Reading a binder for the MftR C-terminal domain-containing protein

The surface covered by this binder is mostly helical and mixed in character: greasy patches of leucine, isoleucine, valine, methionine and tryptophan, broken up by arginines. The target is the MftR C-terminal domain-containing protein from Arthrobacter cavernae, and the sequence shown may be only one domain of it. A binder here had to satisfy both the grease and the positive charge.

Target sequence: MPWGEFVRDTFANRPADEPVWDSLRISYEALLGLSESHGERQKRIMRVLTSTASLRARNLEKHLAWAQMLTPLVAGRLHGMDRQLRALTIVQASLACFDIALTSWADPDENRPPATLLAISFHELKH

Starting binder sequence: MDKEEAVKILLAFLKADDEEEEKGISELVKIMKESDPSVIKELSYFFDPEFVKFAKELYELLKE

Modelled complex:
């Protein structure tokens, strides 16, 4: 299964009264949980990805495609005015939090699991 | 398939041609060559499906 579709479907299945920021975090956590371990090899891959322009570009294009899938679902859960603009803002911010958490986790001196860093990143921008 | 050939193939696929790109791509090929098949699932967490499909085919050739 393409992982963008997994994140979208996980989000779509979250309770409708859950804050969208929390539903997004939980959806990314579920994706991280598909790997039972996050070891040194995964960190090496992430470091290569972040230091190699063409590989980084493909990861960024992947996340743009995820945003296109997530934005209408998030907009459908918002109330009030400017829902499309607000949804796009929320989704893009959540992907930045996800990307920063993984980039930070890849540091060889970082020993905390990626879900911990994801929670920190999301908390900084808490809605 | 040897490592140097795989690096050239990945560079062409990625349309990458500078020395910094070659270093990163060479390291990725090294990781793939050192690894068991579970590396393909790990690549799918980081990269788009088109890249992962290509990387899987390349991985199988590296193991021959």

Everything that follows, structures and outcomes alike, was computed; nothing was measured at the bench.

The starting binder was a small bundle of four helices. In its model, acidic side chains faced the target's arginines: Glu27 and Glu34 paired with Arg44, Asp36 and Glu42 with Arg41, and Asp48 and Glu50 with Arg58. Between them, binder residues such as Leu14, Leu28, Ile31, Phe46, Phe47 and Phe51 covered target residues including Ile45, Leu49 and Leu55. This was the first current lead.

1. The first design carried one substitution, Phe51Met, in the binder's fourth helix. Phe51 lay against the target's Leu55 and Arg58. If Phe51Met were tested, it was predicted to come out far behind the current lead, which stayed in place. Met51 only grazed the same two residues, and binder Glu21 lost some of its contact with target Ala53 and Ser54. A likely reason is that methionine lacks the flat aromatic face that phenylalanine offered.

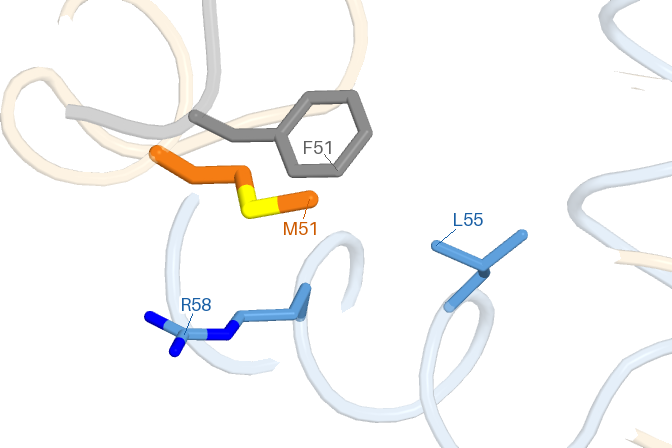
Close-up of Phe51Met near target residues Leu55 and Arg58, with the old side chain in gray, the new one in orange and the target's residues in blue. Here and below, any dashes link polar atoms that lie close in one sampled model; a bond that most other predictions lack is treated as absent in the text.

2. Next came three substitutions together: Gly24Thr and Glu27Leu in helix 2, and Ser38Thr in helix 3. Gly24 skimmed the target's Val48 and Thr52, Glu27 held a salt bridge with Arg44 and rested on Val48, and Ser38 hydrogen-bonded to Arg41. It seemed that this trio, when placed in the current lead, was strongly unfavorable to predicted binding, so the lead was kept. The model gave no trustworthy placement for the variant. Glu27Leu removed a charge that had faced an arginine, which may have hurt, but the three changes cannot be separated here.

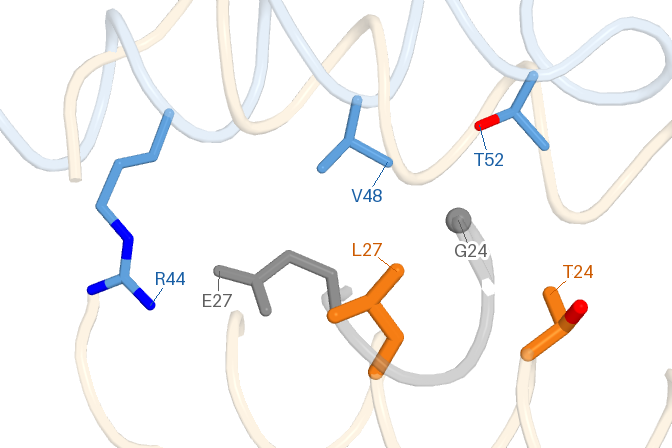
Close-up of Glu27Leu and Gly24Thr near target residues Arg44, Val48 and Thr52, the variant laid onto the earlier design's pose.

3. The next design changed helix 2 once, with Leu28Asn. Leu28 sat against the target's Leu55. The Leu28Asn variant was thought to leave this binder far less able to bind the target, and the current lead did not change. No reliable position emerged for Asn28. The probable reason is polarity: asparagine is a poor partner for a greasy leucine.

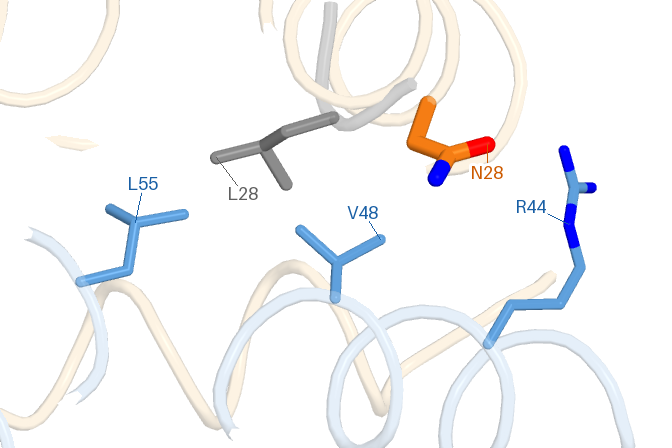
Close-up of Leu28Asn near target residues Arg44, Val48 and Leu55, the variant laid onto the earlier design's pose.

4. Then Glu34Met, also in helix 2. Glu34 made a salt bridge with the target's Arg44. If Glu34Met were tested, it was expected to come out far behind the current lead, which remained as it was. The modelled complex was too uncertain to assign contacts to Met34. Methionine cannot pair with arginine's charge, but the contacts do not show whether that loss accounts for so large a drop.

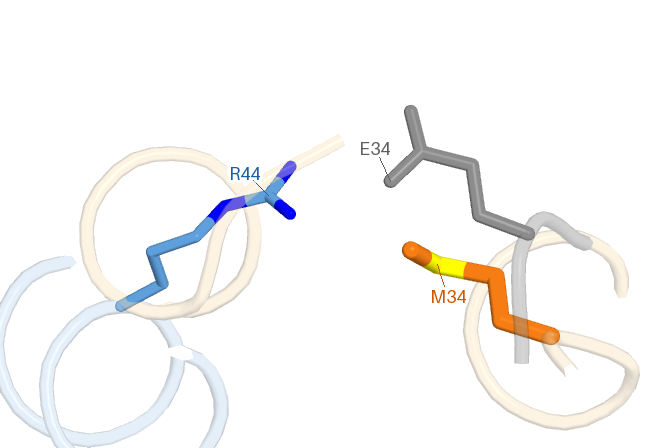
Close-up of Glu34Met near target residue Arg44, the variant laid onto the earlier design's pose.

5. Three substitutions followed at once: Ile31Asp in helix 2, with Val39Trp and Tyr45Leu in helix 3. Ile31 covered the target's Arg41, Arg44 and Ile45, and Val39 leaned on Arg41. Tyr45 touched Trp3, Leu31 and Ser35, hydrogen-bonded to the backbone of Ser35, and used its own backbone to hydrogen-bond to Lys62. It seemed that this combination, when placed in the current lead, was strongly unfavorable to predicted binding, and the lead stood. None of the new side chains could be placed with confidence. Putting a charge where Ile31 had met Ile45 is one plausible cause, though the shares remain unknown.

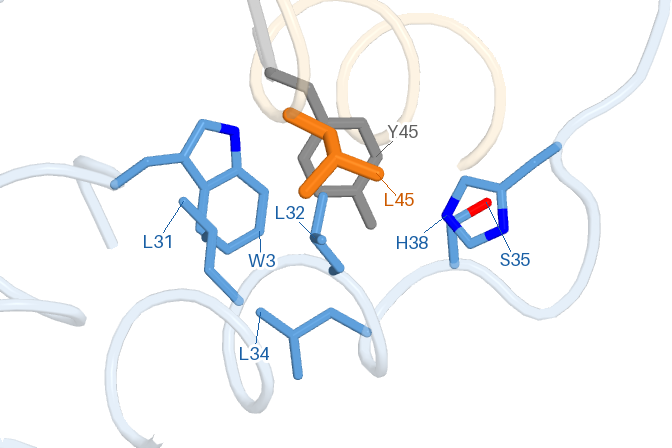
Close-up of Tyr45Leu near target residues Trp3, Leu31, Leu32, Leu34, Ser35 and His38.

6. Helix 1 came next, with Leu14Trp. Leu14 nestled against the target's Ser54, Leu55 and Arg58. The Leu14Trp variant was thought to leave this binder far less able to bind the target, so the current lead was retained. Trp14 had no dependable placement. Its size is the likely problem, since tryptophan is much bulkier than leucine.

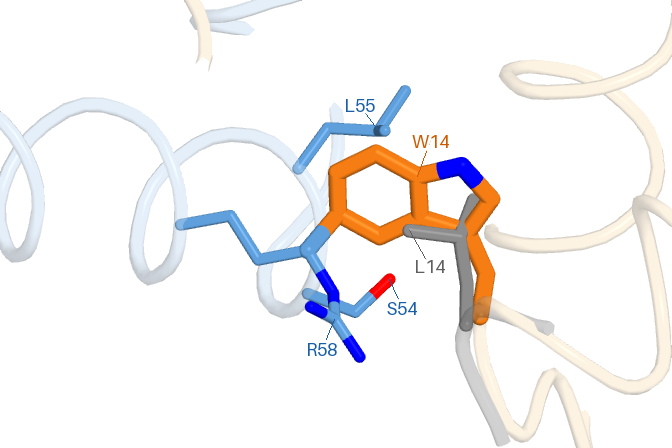
Close-up of Leu14Trp near target residues Ser54, Leu55 and Arg58.

7. This design combined Gly24Tyr in helix 2 with Tyr45Phe and Phe46Gln in helix 3. Gly24 and Tyr45 had the contacts already described, while Phe46 covered the target's Ile45, Met46 and Leu49 and hydrogen-bonded through its backbone to Lys62. If the trio were tested, it was predicted to come out far behind the current lead, which was not replaced. The variant's pose could not be trusted. Phe46Gln put a polar side chain over greasy residues, a reasonable suspect, but nothing here isolates it.

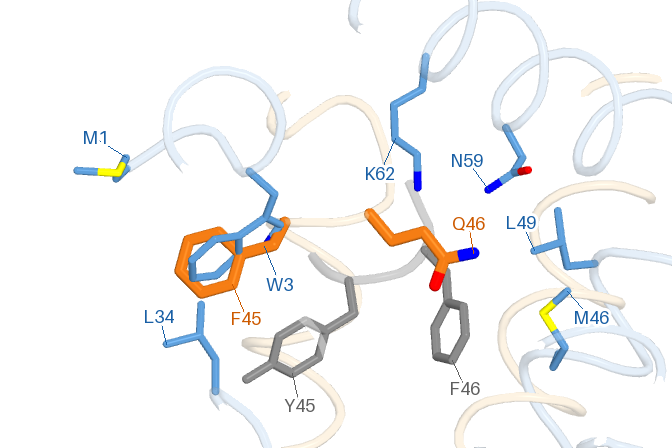
Close-up of Tyr45Phe and Phe46Gln near target residues including Trp3, Met46, Leu49 and Lys62, the variant laid onto the earlier design's pose.

8. Phe47Lys changed a loop residue. Phe47 pressed on the target's Leu49 and Leu55. It seemed that Phe47Lys, when placed in the current lead, was strongly unfavorable to predicted binding, and the lead held. Lys47 found no convincing position. Lysine probably failed because its charge is poorly suited to two leucines.

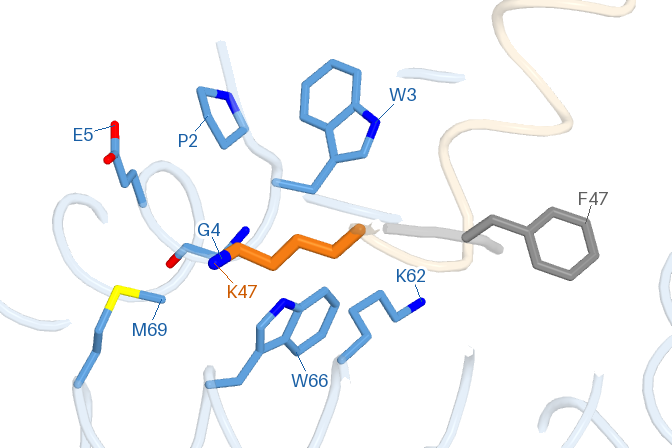
Close-up of Phe47Lys near target residues including Trp3, Glu5, Lys62 and Trp66, the variant laid onto the earlier design's pose.

9. Tyr45Phe then returned on its own. As before, Tyr45 touched Trp3, Leu31 and Ser35, with a hydrogen bond to the backbone of Ser35. The Tyr45Phe variant was thought to leave this binder better able to bind the target, and it became the current lead. Phe45 rested on the target's Leu31 and Leu102 and kept its backbone hydrogen bond to Lys62, while the bond to Ser35 was gone. Losing a polar hydroxyl probably suited these greasy neighbors.

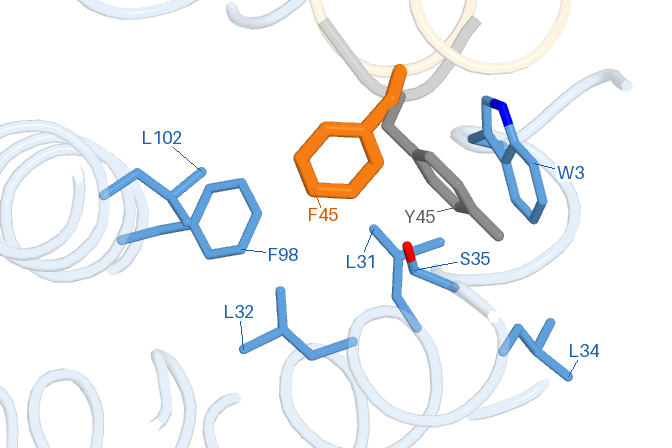
Close-up of Tyr45Phe near target residues including Trp3, Leu31, Ser35 and Leu102.

10. Gly24Thr was now tried alone, in the lead carrying Phe45. Gly24 skimmed the target's Val48, Thr52 and Leu55. If Gly24Thr were tested, it was expected to come out far behind the current lead, which went forward unchanged. Thr24 actually made firmer contact with Val48 and Thr52, while binder Glu21 lost its packing against Ala53. Those contacts do not explain so large a drop; the added bulk may have been unwelcome.

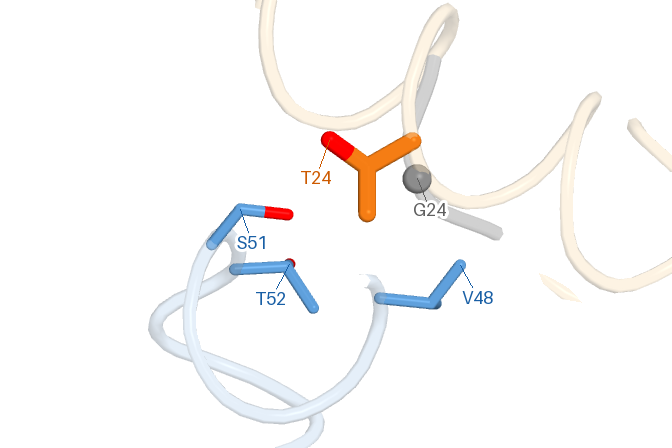
Close-up of Gly24Thr near target residues Val48, Ser51 and Thr52.

11. Helix 3 was changed again, with Leu43Tyr. Leu43 sat on the target's Ile45. It seemed that Leu43Tyr, when placed in the current lead, was strongly unfavorable to predicted binding, and the lead was kept. Tyr43 had no credible placement. The larger, more polar side chain was perhaps a poor match for isoleucine.

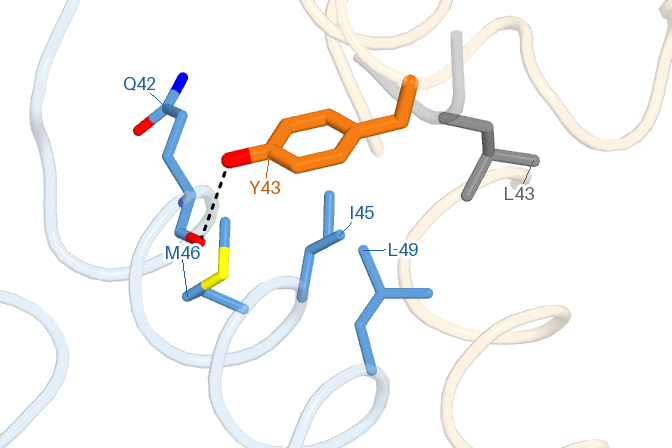
Close-up of Leu43Tyr near target residues Gln42, Ile45, Met46 and Leu49.

12. Three substitutions came together: Glu21Ser in helix 2, Glu42Asp in helix 3 and Val52Ala in helix 4. Glu21 packed on and hydrogen-bonded around the target's Ala53 and Ser54, Glu42 paired with Arg41 and lay on Gln42, and Val52 had no steady contact. The combined variant was thought to leave this binder better able to bind the target, and all three changes passed into the new current lead. Asp42 kept the salt bridge with Arg41, hydrogen-bonded to Gln42 and also touched Ile45; Ser21 only grazed Thr52. Retaining an acid opposite Arg41 probably mattered, but the gain cannot be divided among the three.

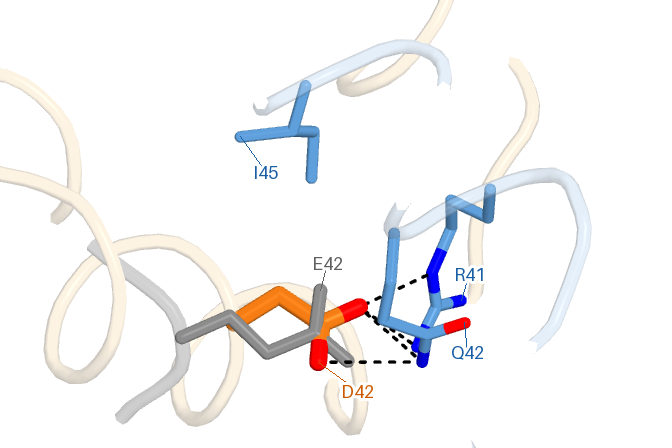
Close-up of Glu42Asp near target residues Arg41, Gln42 and Ile45.

13. Another trio followed: Leu14Val in helix 1, with Glu20Arg and Glu34Met in helix 2. Leu14 now packed on the target's Ser54 and Leu55, Glu20 brushed Ser51, and Glu34 still paired with Arg44. If these were tested together, they were predicted to come out far behind the current lead, which stayed put. No sound pose was obtained. The swaps removed two negative charges and added a positive one near an arginine-rich surface, a possible cause that the combination leaves unproven.

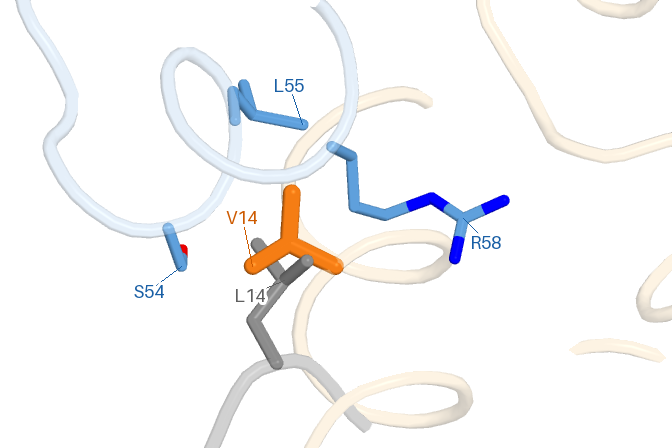
Close-up of Leu14Val near target residues Ser54, Leu55 and Arg58.

14. Next, Leu14Thr in helix 1, Phe45Gly in helix 3 and Phe47Val in the loop. Leu14 packed as before, Phe45 covered the target's Trp3, Leu31 and Leu32, and Phe47 covered Ile45, Leu49 and Leu55. It seemed that this set, when placed in the current lead, was unfavorable to predicted binding, by a plain margin, and the lead remained. Thr14 merely grazed Leu55 and Arg58, Gly45 kept only a backbone hydrogen bond to Lys62, and Val47 reached Leu49 alone. The shared loss of greasy surface likely explains the result, without singling out one change.

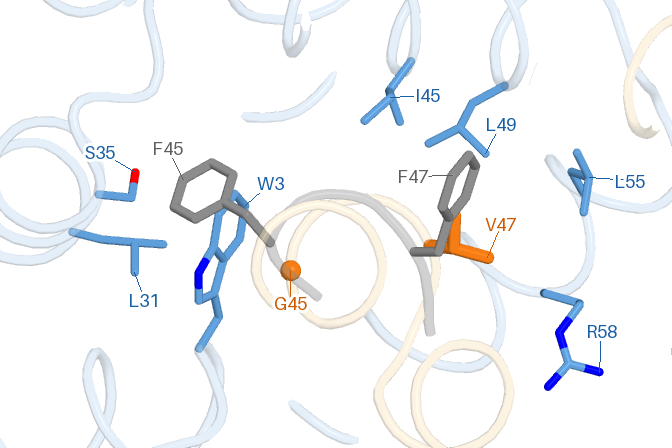
Close-up of Phe47Val and Phe45Gly near target residues including Trp3, Leu31, Ile45, Leu49 and Leu55.

15. Glu34Tyr revisited the salt bridge between Glu34 and the target's Arg44. The Glu34Tyr variant was thought to leave this binder about as able to bind the target, so the current lead was not displaced. Tyr34 had no steady contact, and binder Lys30 no longer sat close to the like-charged Arg44. Easing that repulsion may have offset the lost salt bridge.

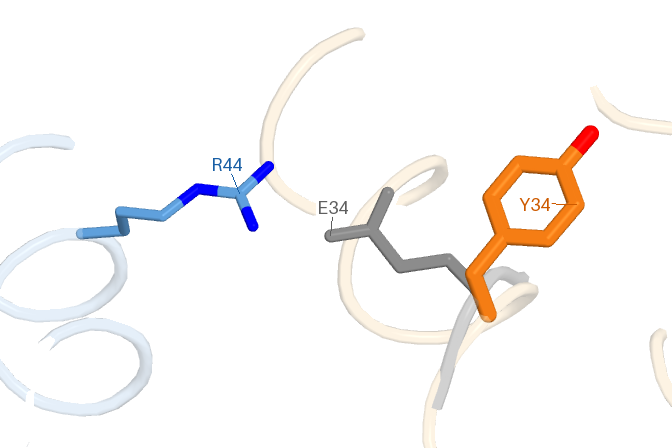
Close-up of Glu34Tyr near target residue Arg44.

16. Ile31Phe enlarged a greasy side chain in helix 2. Ile31 packed on the target's Arg41, Arg44 and Ile45. If Ile31Phe were tested, it was expected to come out far behind the current lead, which was left unaltered. Phe31 touched the same three residues, but Leu28 lost Val48 and Glu34 lost its salt bridge with Arg44. The bulkier ring may have disturbed its neighbors, though the contacts do not fully account for the size of the drop.

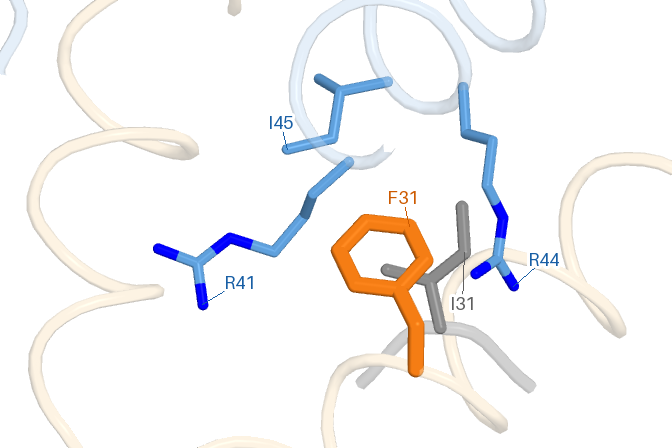
Close-up of Ile31Phe near target residues Arg41, Arg44 and Ile45.

The overall best was therefore the lead from the twelfth design, carrying Tyr45Phe, Glu21Ser, Glu42Asp and Val52Ala. It was predicted to bind far better than the starting binder.

Final binder sequence: MDKEEAVKILLAFLKADDEESEKGISELVKIMKESDPSVIKDLSFFFDPEFAKFAKELYELLKE

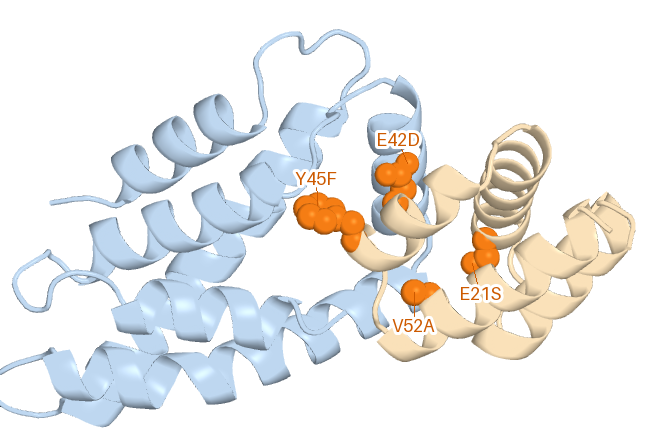
The whole final complex, with the target in pale blue, the binder in pale orange, and the side chains that differ from the start as orange spheres.

What, then, does this target want from a binder? The predictions favor greasy side chains of the right size. Leucine at 28 and 43, isoleucine at 31 and phenylalanine at 47 and 51 all outperformed the single replacements tried. Leucine at 14 was favored over tryptophan; valine and threonine there appeared only in losing combinations, so their own effects stay open. At 45, phenylalanine was favored over tyrosine, facing Trp3, Leu31 and Leu32 of the target.

Around that grease, the predictions favor acids opposite the target's arginines: Glu27 near Arg44, Asp36 and Asp42 near Arg41, and Asp48 and Glu50 near Arg58. Aspartate at 42 came with two other changes, so its share of the gain is uncertain. Position 34 is less strict: tyrosine roughly matched glutamate, whereas methionine did badly in an earlier lead.

Glycine is the safer choice at 24, where threonine alone was costly. The things to avoid are polar or charged side chains over the leucines, and extra bulk where the fit is already close. Nor is contact enough by itself: Thr24 and Phe31 both touched the target well, and both were predicted to fall far behind.